Side-chain recognition between a minibinder and a bacterial GCN5-related N-acetyltransferase

Target sequence: MPVREAEVRDADEICALIEEHARYEGNDTLTLDRAEMTKHLFGPEPKAWVLIAEPPGSNTVAGMAFCSWNFSTWEGRPGIWLDDLYVRPEYRRHGLGNELLAALRSRTDGRVEWDMQEGNERAAAFYAQLGAQPVPGWVRYRWSPGS

Starting binder sequence: LSLEKVARKEELRAQVRAVQAELLARLGVEVENDDPDFSFTPDNFDDLSEAIEARIQTEEERELYRRYLRLLIQFFQVKYQIRQLAAAEAARRQ

This is the structural model for those sequences.
């Protein structure tokens, strides 16, 4: 299996992957606090968790799925929120994105949910092939930190 | 099984094939997928998508690609709905 659970030694690489993905999406200024991230992933009360993708026979981290547990009151059960799914461009021809998604689906009998940038029809076609569908009728509201 | 959904799936299959053939002709992209359900692995979907996107030069070509993607999405949605109906029927028999 090219997918494993992240360990504390991966904390710096996880931050690097998040920052790389942000740059790829046009946010060149994101710099994460490594100590804060380590606390929330590997501290005594973790708030999120990560799956790491490594090519077979390699120590190289190729990608990740950054997740948290959520809960659906209407289903009466926990599910997974996928906050960031990223595979480095040089490893994309290895099926690692699908391996990460399959691993997520195996970890819950509830729903697995994520956002996609509006208008990304290429990604939408891929997700549709996997049996995922957009959820209509909802708008996300947010209080920004410190508001 | 819903006869309406099966008929819609076959209509969408024909439309996807027609647009895919037009894309091949316009862009010179070779597609070797004979699967009647257009099944892709992540690798071959990315390869095809990148090849198409690298060759798009005009808004007409871009709109044809968007139409292809939208038809493909609809095809997969109906395919999934048919599978869900079949799975529900099988579970009811147990």
């Amino acid at each position: 299996m090219p997918v494993r659970e992240a360990e504390v030694r991966d904390a710096d690489e996880i931050c690097a992957l998040i920052e790389e993905h942000a740059r790829y999406e046009g946010n060149d200024t994101l710099t994460l606090d490594r100590a804060e991230m380590t606390k929330h992933l590997f501290g005594p009360e973790p708030k999120a968790w990560v799956l790491i993708a490594e090519p077979p026979g390699s120590n190289t981290v190729a990608g990740m799925a950054f997740c948290s547990w959520n809960f659906s009151t209407w289903e009466g059960r926990p599910g997974i929120w996928l906050d960031d799914l990223y595979v480095r461009p040089e490893y994309r021809r290895h099926g690692l994105g699908n391996e990460l998604l399959a691993a997520l689906r195996s970890r819950t009998d509830g729903r697995v949910e994520w956002d996609m940038q509006e208008g990304n029809e290429r990604a939408a076609a891929f997700y549709a092939q996997l049996g995922a569908q957009p959820v209509p009728g909802w708008v996300r509201y947010r209080w920004s930190p410190g508001s | 099984l819903s006869l309406e959904k099966v008929a819609r799936k076959e209509e969408l299959r024909a439309q996807v094939r027609a647009v895919q053939a037009e894309l091949l002709a316009r862009l010179g992209v070779e597609v070797e997928n004979d699967d009647p359900d257009f099944s892709f692995t992540p690798d071959n979907f990315d390869d095809l998508s990148e090849a198409i996107e690298a060759r798009i030069q005009t808004e007409e070509e871009r709109e044809l690609y968007r139409r292809y993607l939208r038809l493909l999405i609809q095809f997969f949605q109906v395919k999934y709905q048919i599978r869900q109906l079949a799975a529900a029927e099988a579970a009811r028999r147990q």

The target is a bacterial GCN5-related N-acetyltransferase, or possibly one domain of it. Its site includes a loop from Arg92 to Gly95, the helix that follows, and a helix running from Glu121 to Gln129. The 94-residue binder meets it mainly with its second and third helices. All structures and binding outcomes here are computed, and none is measured.

The first mutant combines D43Q and L69M, and predicted affinity falls. Binder Asp43 hydrogen-bonds to the backbone of target His94 and Gly95, which the longer, neutral glutamine only grazes. Binder Met69 keeps leucine's contact with target Glu121 but not with Arg122. Either loss could matter.

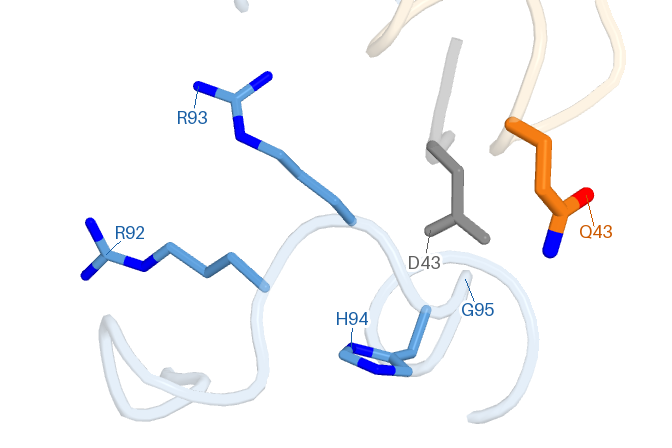
D43Q beside target Arg92, Arg93, His94 and Gly95, with the old side chain gray, the new one orange and target residues blue. Only one of the repeated predictions is pictured each time, with dashes for its possible hydrogen bonds; the discussion ignores those that don't recur across predictions.

With F38Y and R66Q, predicted affinity is about level with the start. Both positions are peripheral: binder residue 38 gives up a faint contact with target Gln129, and residue 66 merely brushes target Glu121 in either form. Neither edit is kept.

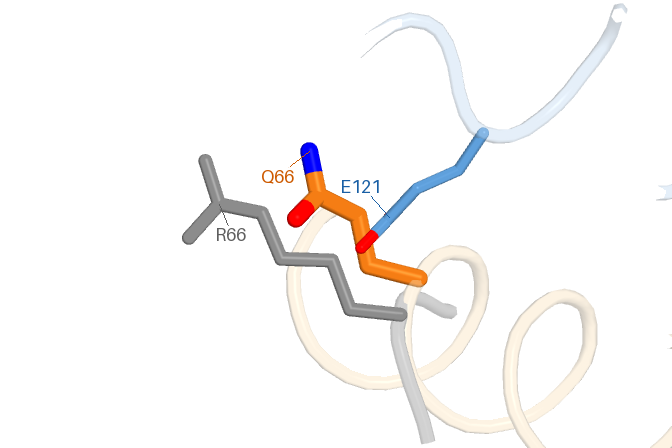
R66Q near target Glu121.

Pairing F45Y with F76W gives a predicted loss against the start. Binder Phe45 lies against target Arg122, Ala125 and Phe126, whereas tyrosine retains only Phe126. Binder Trp76 covers target Ala128 and Gln129 as phenylalanine does, but binder Phe40 loses its hold on Gln129. The larger rings apparently add bulk without finding new partners.

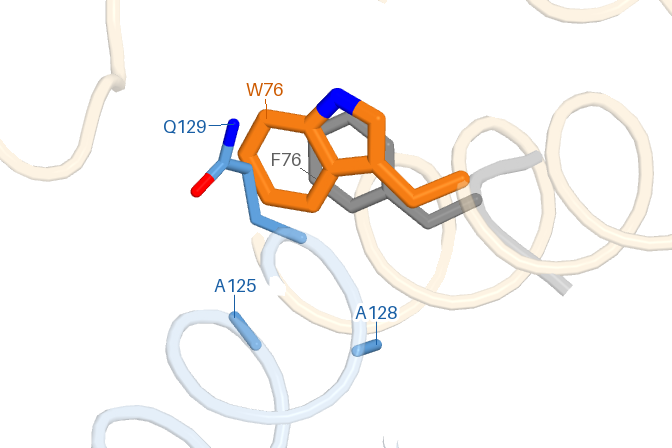
F76W with target Ala125, Ala128 and Gln129.

The mutant carrying S39N and F45Y is essentially unchanged by the score, so the start remains the best design so far. Binder residue 39 loses a marginal contact with target Gln129, and Tyr45 again rests on target Phe126 alone. Since F45Y is tolerated here, F76W is the likelier cause of the preceding loss.

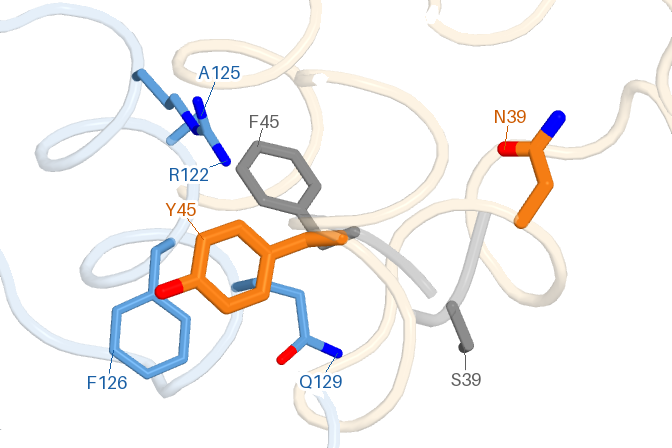
F45Y and S39N with target Arg122, Ala125, Phe126 and Gln129.

When F45W and F76M are made together, the modelled interface deteriorates. Binder Trp45 trades target Arg122 for Gln129, while Met76 still reaches target Ala128 and Gln129. Hydrogen bonds from binder Phe40 to target Gln129 and from binder Asp43 to target His94 disappear. The indole may displace its neighbours, or flexible methionine may be a poor substitute for a ring.

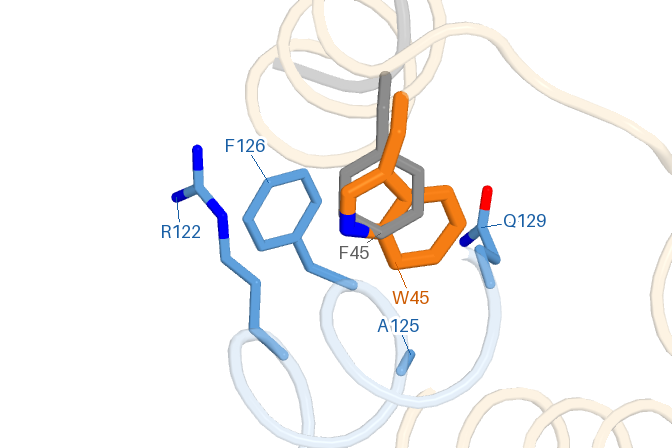
F45W among target Arg122, Ala125, Phe126 and Gln129.

L69F with Y80Q is inferior to the start by the score. Binder Phe69 adds target Ala125 to leucine's contacts, but Gln80 hardly reaches target Gly131, where the tyrosine rested. The salt bridge from binder Glu50 to target Arg122 also goes. The added contact seems not to repay these losses.

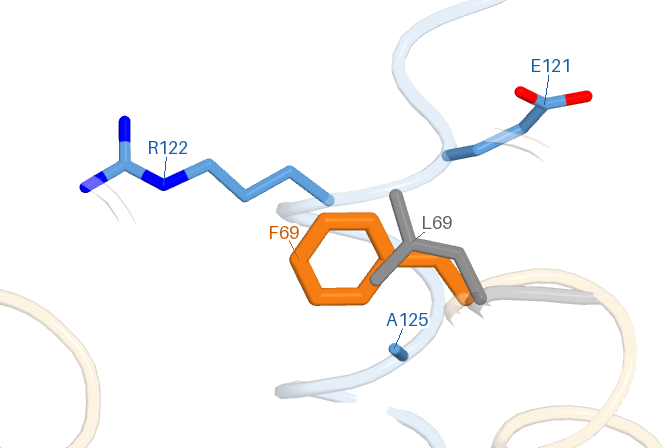
L69F with target Glu121, Arg122 and Ala125.

F45I and Q77K bring a large predicted loss. The mutant cannot be placed reliably on the target, so its contacts are unknown. In the start, binder Gln77 only skirts target Gln133 and Pro134, while Phe45 is central to the interface. Removing that ring is the more plausible cause, although the added charge cannot be excluded.

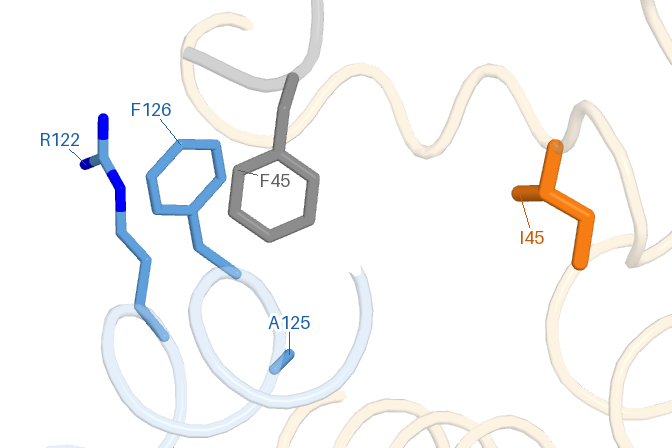
F45I, laid onto the starting design's pose, with target Arg122, Ala125 and Phe126.

With P42W and F45Y, predicted affinity rises sharply. Binder Pro42, early in the second helix, touches target Gly95, Asn98 and Phe126. Tryptophan reaches target Leu85, Gly97, Leu101 and Phe126, and a backbone hydrogen bond links it to Asn98. Binder Tyr45 now lies against target Arg122 and Phe126 and hydrogen-bonds to the Arg122 backbone. Because F45Y brought no gain in its earlier pairings, filling a hydrophobic recess with the indole probably matters most, though the edits may cooperate. This becomes the best design so far.

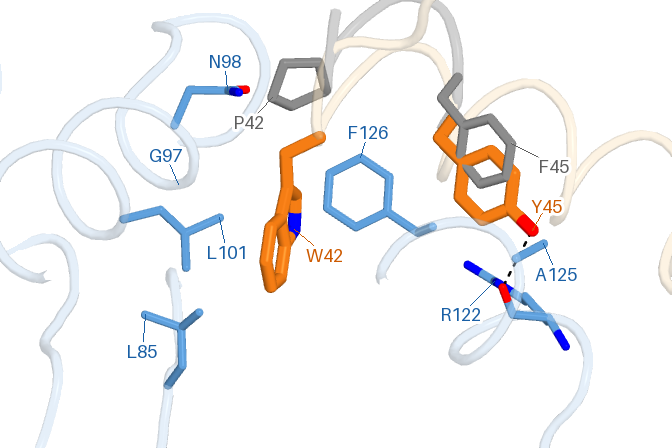
P42W and F45Y with target Leu85, Gly97, Asn98, Leu101, Arg122, Ala125 and Phe126.

On that background, D46N and E50D are predicted to stabilize the complex. Binder residue 46 exchanges its salt bridge to target Arg122 for a hydrogen bond, and gains packing and a backbone hydrogen bond with target Arg92. Binder Asp50 keeps glutamate's salt bridges to both arginines, and also touches and hydrogen-bonds to target Tyr24. A shorter acid beside a neutral amide may fit this basic patch more closely. Both edits are carried forward.

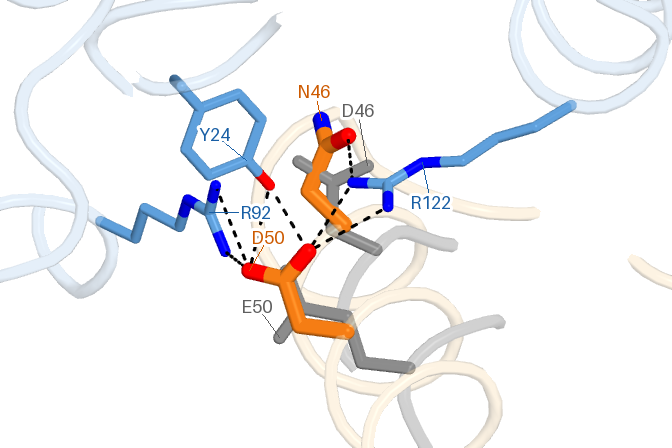
E50D and D46N with target Tyr24, Arg92 and Arg122.

F38L and F76Y are added next, and the modelled interface improves. Binder residue 38 remains at the fringe of target Gln129. Binder Tyr76 keeps the ring's contacts with target Ala128 and Gln129, adds Ala125, and hydrogen-bonds to Gln129, suggesting that the hydroxyl supplies the gain. Both edits join the best design so far.

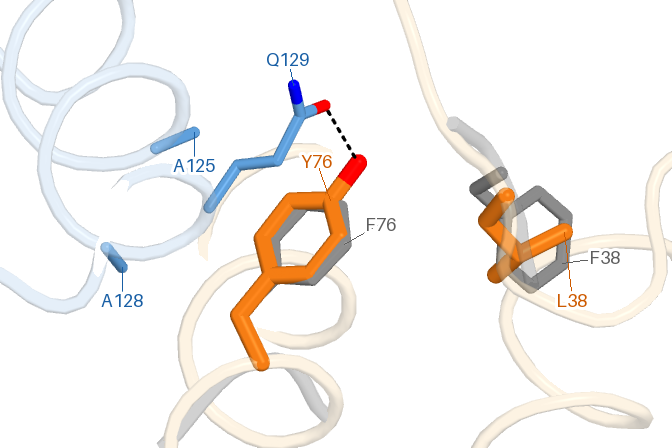
F76Y and F38L with target Ala125, Ala128 and Gln129.

Combining L69F with the reversion Y76F makes predicted affinity fall steeply. Binder residue 76 loses its hydrogen bond to target Gln129 and its contact with target Ala125, which binder Phe69 now touches. This supports a role for the hydroxyl, but both mutants containing Phe69 have fared poorly, so crowding there may contribute.

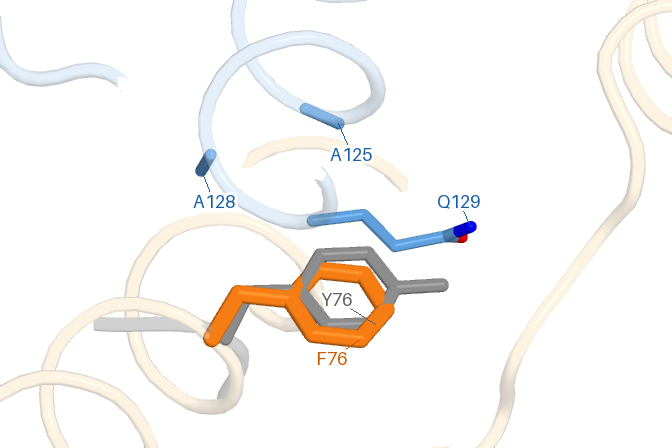
Y76F with target Ala125, Ala128 and Gln129.

S39T together with D47Y is predicted to destabilize the complex greatly. Binder residue 39 stays marginal to target Gln129. Binder Asp47 forms a salt bridge with target Arg92, whereas tyrosine leans on target Arg93, and binder Asn46 also loses its packing against Arg92. Aromatic contact appears to be a poor exchange for the charge pair.

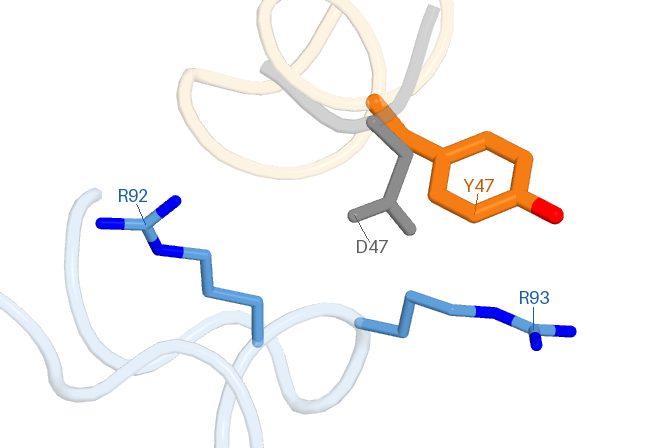
D47Y beside target Arg92 and Arg93.

The mutant with D47K and Y80F is far inferior by the score to the best design so far. Binder Phe80 preserves tyrosine's contacts with target Gly131 and Gln133. Binder Lys47, however, finds no lasting partner, and binder Asp50 loses its links to target Tyr24 and Arg92. A positive charge facing the arginine-bearing loop probably upsets the surrounding polar network.

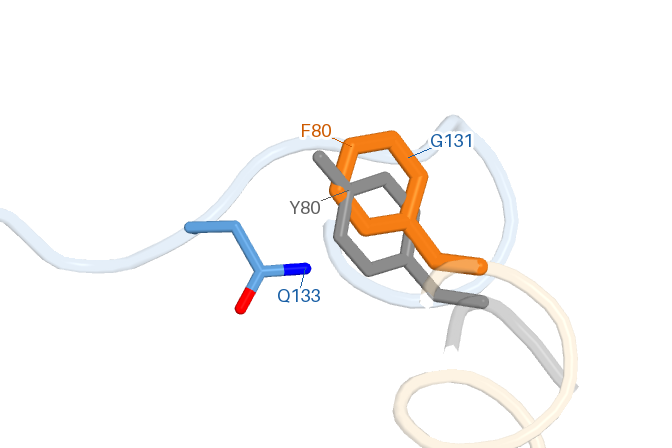
Y80F with target Gly131 and Gln133.

W42F and I73E leave predicted affinity about where it was. Binder Phe42 no longer reaches target Leu85, but retains Val87, Gly97, Phe126 and the backbone hydrogen bond with Asn98. Binder Glu73 lies on target Ala124 and Ala125 as isoleucine does, presumably through its methylene groups. New hydrogen bonds from binder Asp43 to target His94 and binder Gln77 to target Gln133 may offset small losses. The edits are not adopted.

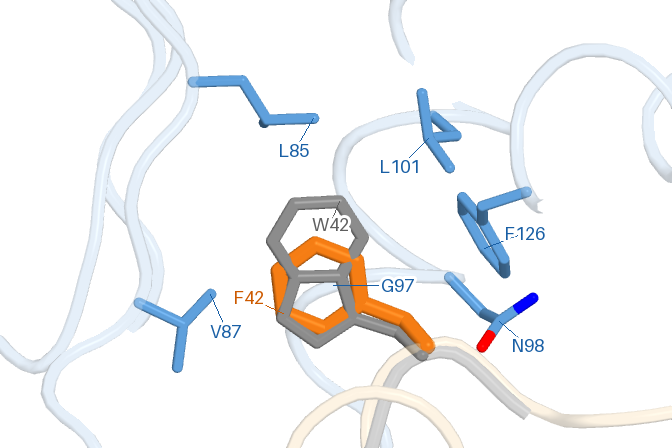
W42F among target Leu85, Val87, Gly97, Asn98, Leu101 and Phe126.

With Y45V and R70M, the modelled interface deteriorates severely. Binder Val45 still touches target Phe126 but lacks tyrosine's packing and hydrogen bond with target Arg122. Binder Met70 scarcely meets target Glu121, with which arginine formed a salt bridge, and the bridge from binder Asp47 to target Arg92 is lost too. Both edits remove interactions, so their shares cannot be separated.

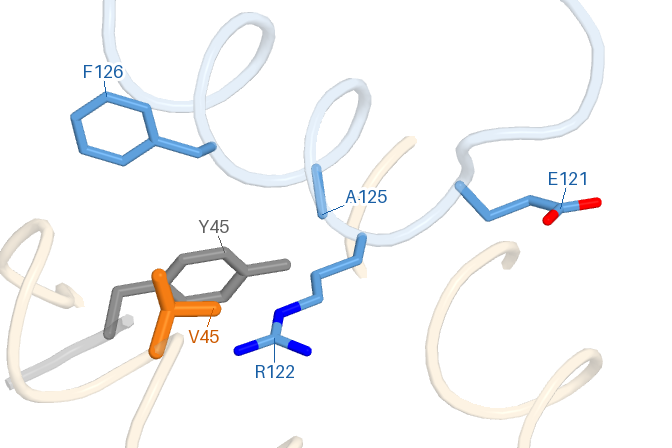
Y45V with target Glu121, Arg122, Ala125 and Phe126.

The best design of the series carries F38L, P42W, F45Y, D46N, E50D and F76Y. Its interface is modelled with confidence, and its predicted affinity is far above that of the start.

Final binder sequence: LSLEKVARKEELRAQVRAVQAELLARLGVEVENDDPDLSFTWDNYNDLSDAIEARIQTEEERELYRRYLRLLIQFYQVKYQIRQLAAAEAARRQ

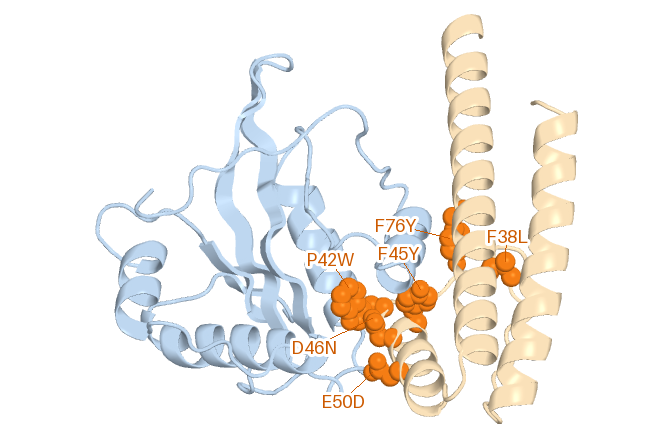
The whole final complex, with the target pale blue, the binder pale orange and the side chains that differ from the start as orange spheres.

For this target, the predictions favor an aromatic core bordered by acidic and polar side chains. Binder position 42 suits a large ring directed toward target Val87, Gly97 and Phe126: tryptophan, or phenylalanine in the one pairing tried. Binder position 45 suits tyrosine or phenylalanine against target Arg122 and Phe126, and position 76 suits tyrosine, which can both cover and hydrogen-bond to target Gln129. Facing target Arg92, its loop and Arg122, the favored binder set is Asp43, Asn46, Asp47 and Asp50. The best design also retains Leu69 and Arg70 against target Glu121 and a ring at position 80 over target Gly131, while binder positions 38, 39 and 66 appear to contribute little.

The predictions weigh most heavily against mutants that replace the binder's acid at 47, put a branched aliphatic residue at 45, or combine Phe69 with loss of the hydroxyl at 76. Mutants with tryptophan at 45 or 76 also fare worse, so extra bulk seems useful only where the target has room for it. Because every edit was made in a pair, these preferences for single positions remain inferences.